# A helical minibinder against antibiotic biosynthesis monooxygenase

An arginine stands amid the binding site of this Pseudomonadota antibiotic biosynthesis monooxygenase, on a helix beside small nonpolar residues and a strand. It offers a partner both a charged tip and a hydrocarbon stem.

Target sequence: MYAVIFRARIANLDEEYVRLAAQLRQLAFEKYGCLDFIALSEGEQELAISYWPDEDAIVAWKADPLHRHAQQQGRKLWYQDYQVQVVKVTRQYPALQ

Starting binder: MSFLERFLRRMLKKAKTKKDRKVVEEQYREFSEMLKKRGIDEDSPRAQRRLRQLEDILRRYLR

In silico complex, binder last:
Amino acid sequence: MYAVIFRARIANLDEEYVRLAAQLRQLAFEKYGCLDFIALSEGEQELAISYWPDEDAIVAWKADPLHRHAQQQGRKLWYQDYQVQVVKVTRQYPALQ
Amino acid sequence: MSFLERFLRRMLKKAKTKKDRKVVEEQYREFSEMLKKRGIDEDSPRAQRRLRQLEDILRRYLR
């Protein structure tokens, strides 16, 4: 099992952000096998952690045309900066539901 | 009152402009329609997990 950690400083969020983020979360679960998605924000900081069965699922998700469009908009409009880390989950307590 | 109706009331309280209220109402309608299209019970744990995703998105936007 893998986790994708997204950390960003928010610059400006708009109506497109709301629509794309909502669509992408549904798409991640329904089409790409996302197991869980947790996101929090405080001030201008955004943290999102998603869980995936394997790296192939993450690669497919990253290649999705809607997701790629959102990445462009994030770089251009929504975020001052951001980083993405892909990590392997080696232990989990209790089991992920 | 259903989880969806409580969600709508919470988000509308945070919306400060007519534009933001329209965004909240649009997302509520789209979410409700998705549940109907997929045959998901709006009171189910599955619907509630998905609604929390939408709530998180709107809380970021409405800040």

All structures and binding outcomes here were predicted by computer, not measured. Each variant was built on the reference, the best design up to that point, and compared with it. Changes always refer to the binder.

## 1. K18E+Q27E+D56S+R60K

Binder Q27 touched target V18, D56 paired with target R25, and R60 reached target Y17, S41 and E46. K18 had no steady partner. Predicted binding was far weaker, and no reliable pose emerged to show why.

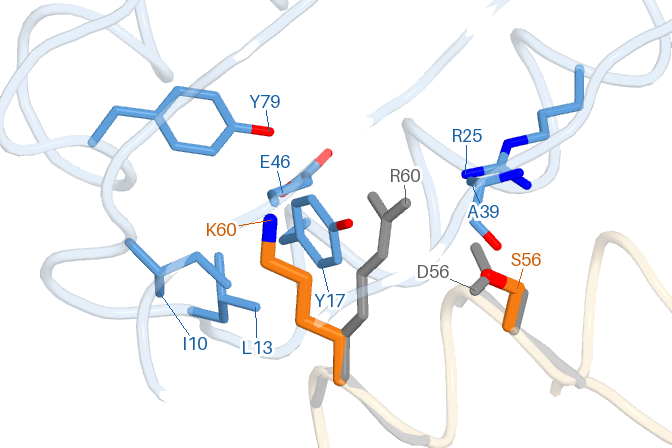
R60K and D56S overlaid on the reference pose near target Y17, R25 and E46, with old side chains gray, new ones orange and target residues blue. These views use one predicted model apiece and draw its polar contacts as dashes; the discussion ignores those that don't recur across predictions.

## 2. R50F+Y61L+R63S

Binder R50 engaged target Q26, F29 and E30, Y61 covered target L13, D14, E15 and V18, and R63 hydrogen-bonded to target S41. Computed binding went down sharply. The pose was uncertain, but losing aromatic packing and polar bonds together may have been costly.

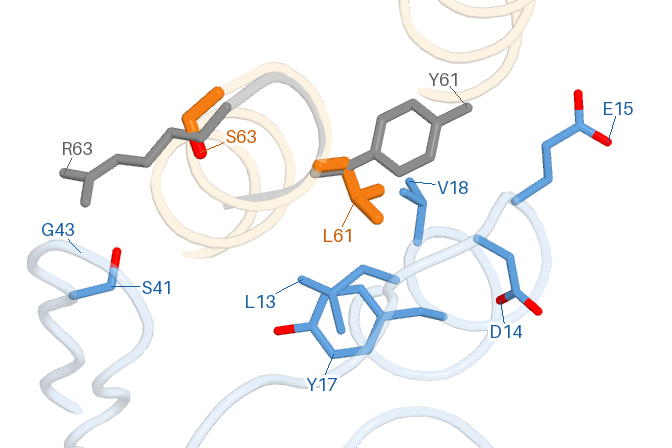
Y61L and R63S overlaid on the reference pose near target L13, V18 and S41.

## 3. F31W+R60E+Y61A+R63P

Binder F31 grazed target Q26, while R60, Y61 and R63 held the patch around target L13 and S41. The modelled interaction got much weaker, with no dependable pose. Plausibly, alanine left a gap and glutamate repelled target E46.

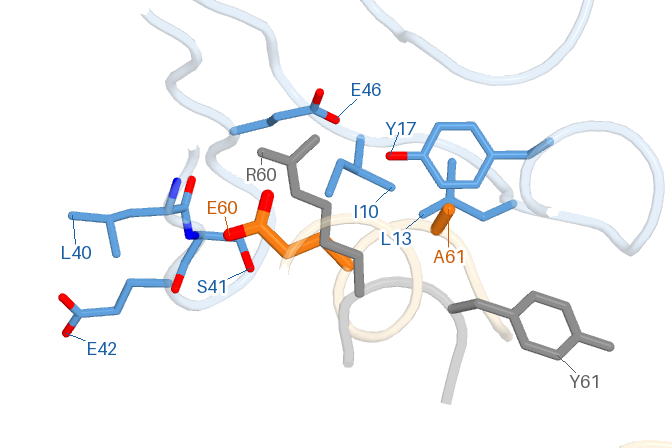
R60E and Y61A overlaid on the reference pose near target L13, S41 and E46.

## 4. R9E+P45E+R60L

Binder R9 and P45 made no lasting contacts. R60 bonded to target Y17 and E46 but lay near the like-charged target R25. Predicted affinity was far higher, and this variant became the reference.

L60 packed against target S41 and E46, and binder R63 reached target I10, although binder E26 lost its salt bridge to target R19. Relief of repulsion may have outweighed the lost bonds, but the new glutamates could also have contributed.

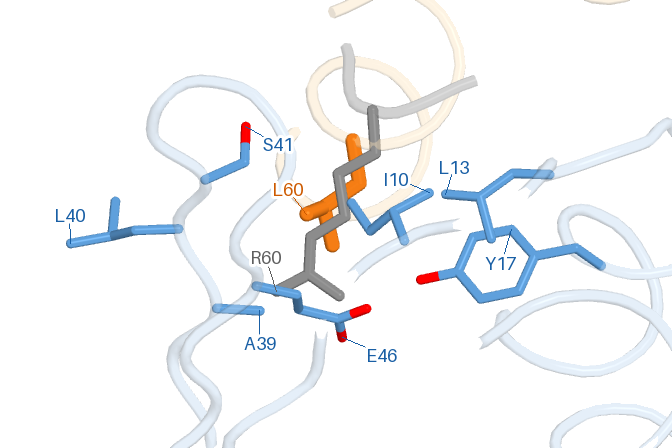
R60L beside target Y17, S41 and E46.

## 5. R38D+R50E+Y61F+R63T

Binder R38 and R50 formed salt bridges with target E30, Y61 lay against target L13, D14 and V18, and R63 met target I10. The changes were predicted to destabilize the complex greatly. No pose was convincing, perhaps because acids now faced target E30.

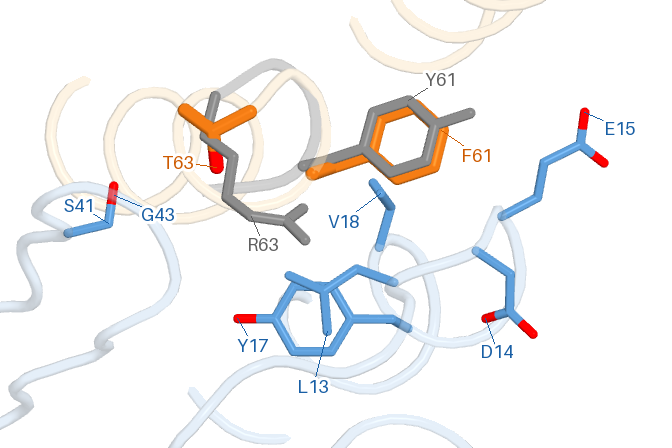
Y61F and R63T overlaid on the reference pose near target L13, V18 and G43.

## 6. D56E+R59K+L60F+R63K

Binder D56 hydrogen-bonded to the backbone of target A39, R59 and L60 bordered target S41, and R63 touched target I10. Computed binding fell steeply. F60 added packing with target I10 and L13, but E56 lost the backbone bond and K63 found no partner. The bulkier residues may have fitted poorly against the strand.

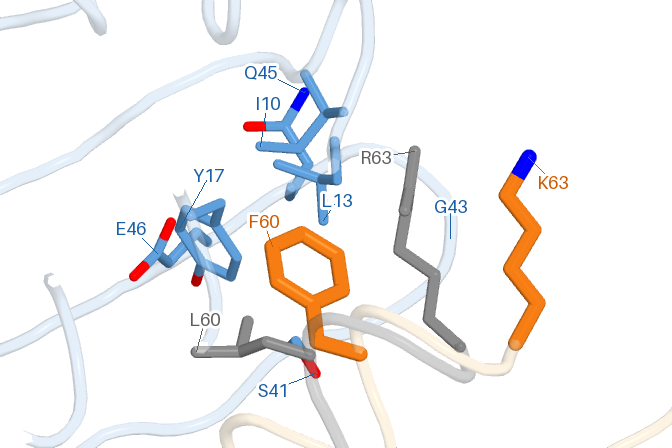
L60F and R63K beside target I10, L13 and S41.

## 7. V23T+R50S+D56M

Binder V23 rested on target E15 and V18, R50 paired with target E30, and D56 bonded to target A39. Predicted affinity was much lower, and the binder's placement was unclear. Serine cannot keep the salt bridge, and methionine is a poor hydrogen-bond partner, so either may have mattered.

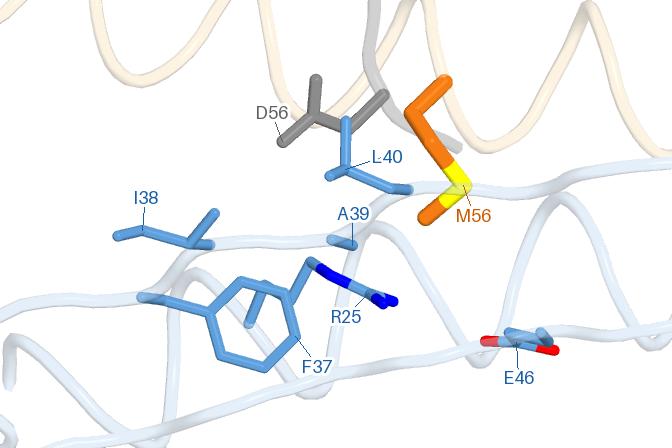
D56M beside target R25, F37 and A39.

## 8. K14R+D56S+L60A

Binder K14 lacked a steady contact, D56 bonded to target A39, and L60 leaned on target S41 and E46. Predicted binding was weaker. S56 hydrogen-bonded to target R25 and touched A39, but A60 only brushed the surface, suggesting that leucine's packing went unreplaced.

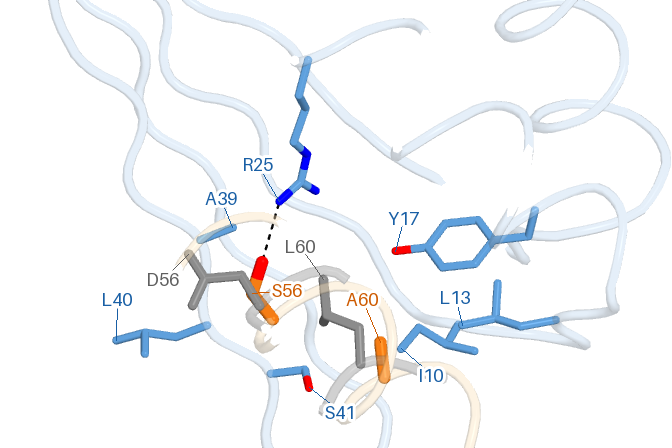
L60A and D56S beside target Y17, R25 and A39.

## 9. Q53D+I57F+L60R

Binder Q53 hydrogen-bonded to target R25 and the F37 backbone, I57 nestled among target V18, A21, A22 and R25, and L60 met target S41 and E46. The modelled interaction weakened greatly, leaving no trustworthy pose. Aspartate may have been too short, phenylalanine too bulky, or arginine repelled by target R25.

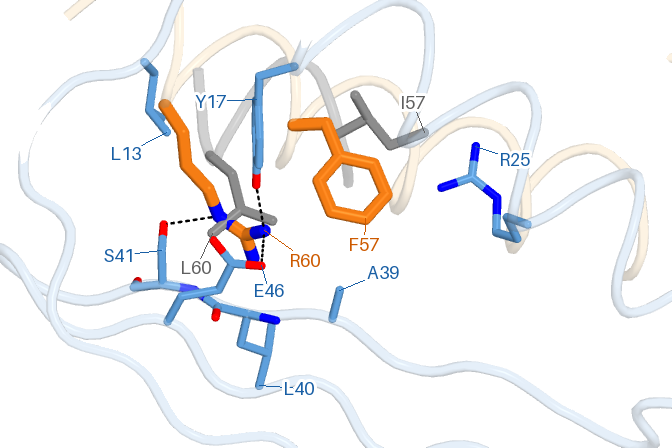
L60R and I57F beside target Y17, R25 and E46.

## 10. L8E+R46E+Q53F+D56S

Binder Q53 and D56 bonded to the target strand at F37 and A39, R46 skimmed target E30, and L8 had no regular target partner. Predicted affinity dropped far below the reference. F53 packed against target A21, R25, F37 and A39, but glutamine's hydrogen bonds vanished and binder I57 lost target R25. Aromatic packing seemed a poor substitute.

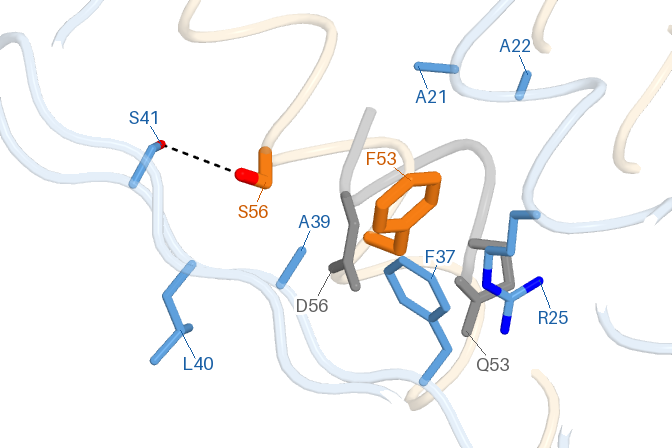
Q53F and D56S beside target R25, F37 and A39.

## 11. V23H+R38S+L58W+Y61K

Binder V23, Y61 and, marginally, L58 surrounded target V18, while R38 paired with target E30. Computed binding went down by a wide margin. No clear pose formed, possibly because larger or charged side chains disrupted the nonpolar cluster around that valine.

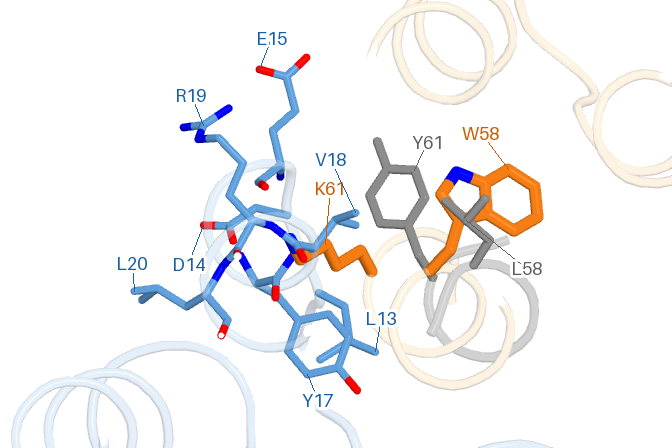
Y61K and L58W overlaid on the reference pose near target L13, E15 and V18.

## 12. R38D+Q53M+D56L+I57N

Binder R38 paired with target E30, Q53 and D56 bonded to the target strand, and I57 sat against the target helix. Predicted binding was far weaker, without a settled pose. The changes put nonpolar groups at hydrogen-bonding sites and an amide on a nonpolar patch, a likely mismatch.

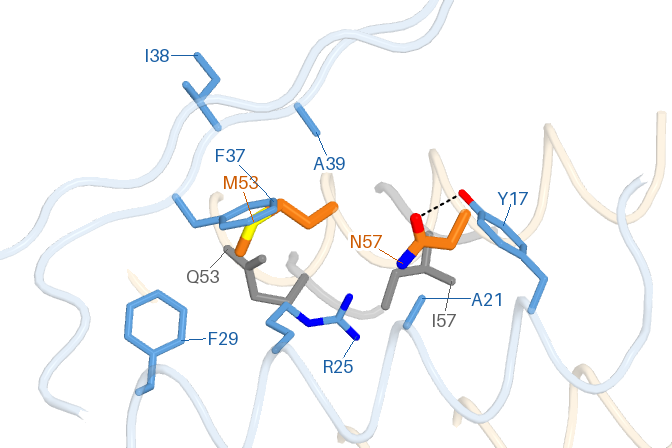
I57N and Q53M beside target A21, R25 and F37.

## 13. Q27D+R38H+I57W+Y61F

Binder Q27, I57 and Y61 all touched target V18, and R38 bridged to target E30. This combination was predicted to destabilize the complex severely. The geometry remained unresolved, though tryptophan may have been too large for isoleucine's place.

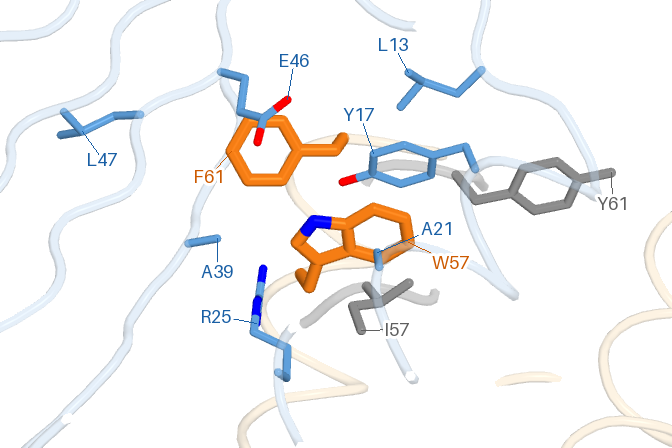
I57W and Y61F overlaid on the reference pose near target Y17, A21 and R25.

## 14. D20Q+M34F+D56S+L60A

Binder D20 and M34 had no persistent contacts, D56 bonded to target A39, and L60 lay on target S41 and E46. Computed binding went up, making this the reference.

F34 grazed target Q26 and E30, S56 hydrogen-bonded to target R25, and A60 met target Y17. Binder K19 and R46 gained salt bridges to target E15 and E30, respectively, and binder R49 reached target F29. Since D56S+L60A had accompanied a loss in variant 8, the difference presumably lay in F34, Q20 or the absence of K14R.

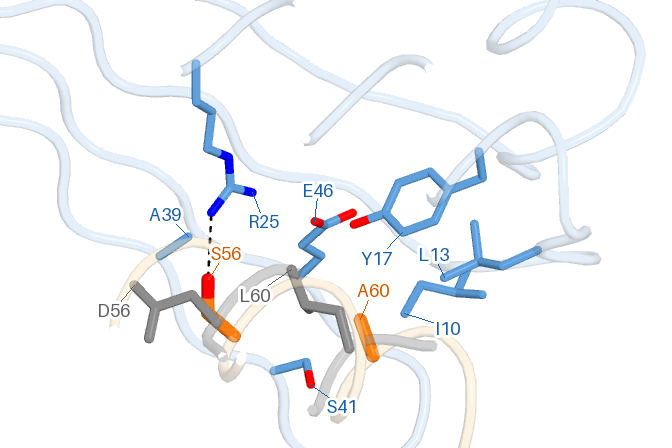
L60A and D56S beside target Y17, R25 and S41.

## 15. K18E+R46I+E55D

Binder R46 paired with target E30, whereas K18 and E55 had no steady partners. The modelled interaction got stronger, and all three changes were carried forward. None of the new residues held a target contact and the salt bridge was gone, so contacts did not explain the gain.

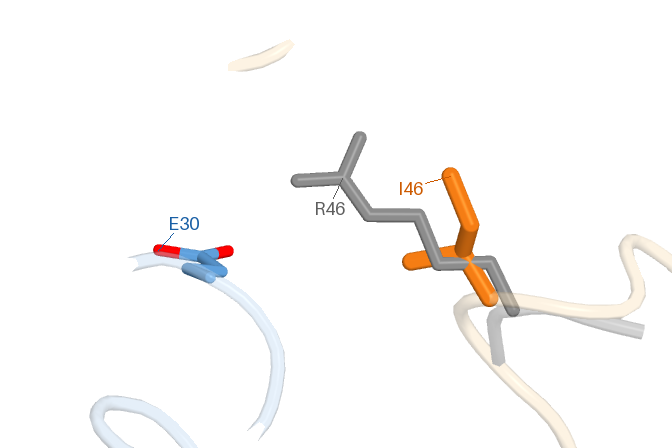
R46I with target E30.

## 16. R38Y+R49I+A60Q

Binder R38 paired with target E30, R49 lay on target F29, and A60 lightly touched target L13, Y17 and S41. Predicted affinity was much lower, with no credible pose. Losing the arginines may have loosened one end of the interface, or glutamine may have crowded the other.

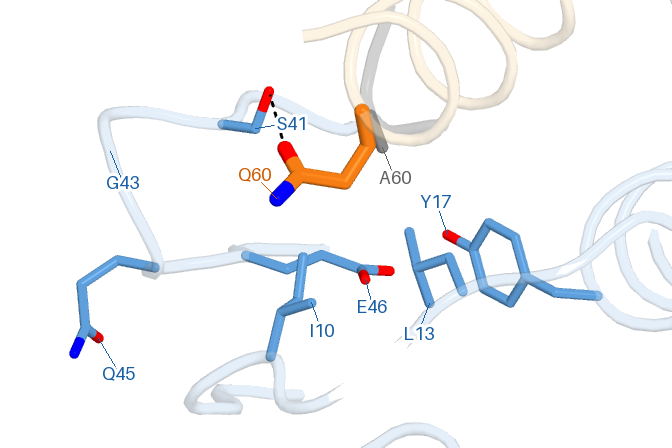
A60Q beside target L13, Y17 and S41.

## 17. F7M+K22R+S32R+A60P

Of these binder residues, only A60 touched the target, and faintly. Predicted binding was far weaker. P60 packed against target L13 and S41, but binder R49, Q53 and R63 lost packing with target F29, R25 and I10, respectively. Proline, lacking a backbone amide hydrogen, probably distorted the binder's third helix.

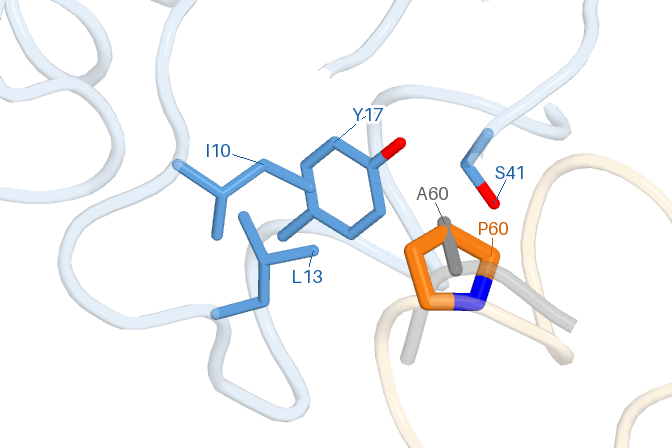
A60P beside target L13, Y17 and S41.

## What the predictions favored

Variant 15 was the best overall, combining R9E+K18E+D20Q+M34F+P45E+R46I+E55D+D56S+R60A. Its predicted affinity was far higher than that of the starting binder.

Final sequence: MSFLERFLERMLKKAKTEKQRKVVEEQYREFSEFLKKRGIDEDSEIAQRRLRQLDSILRAYLR

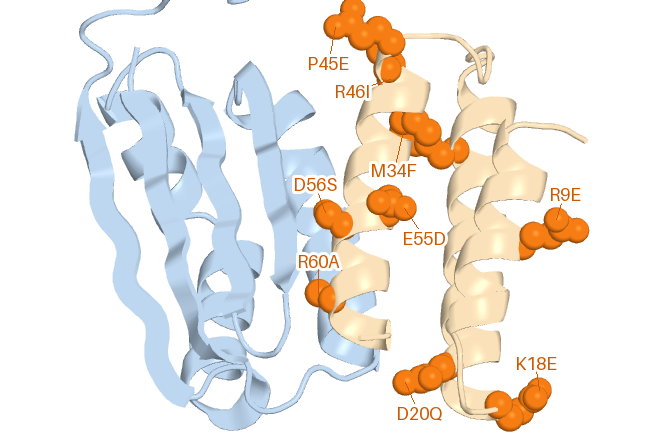
The final complex, with the target pale blue, the binder pale orange and side chains changed from the start as orange spheres.

No change was tested alone, so these preferences are inferences. The binder's third helix carried most of the interface. The predictions favored glutamine at 53 for hydrogen bonds to target R25 and the F37 backbone, isoleucine at 57 against the target helix, and tyrosine at 61 over target L13 and V18. Binder V23 added packing at target V18, while arginines at 38, 49 and 50 suited the patch of target Q26, F29 and E30.

Binder position 56 did best with a short polar residue, and 60 with leucine or, depending on accompanying changes, alanine. The predictions disfavored designs with charge, an aromatic ring or proline at 60, bulky or polar residues at 57, acids at 38 or 50, or replacements for Q53 and Y61.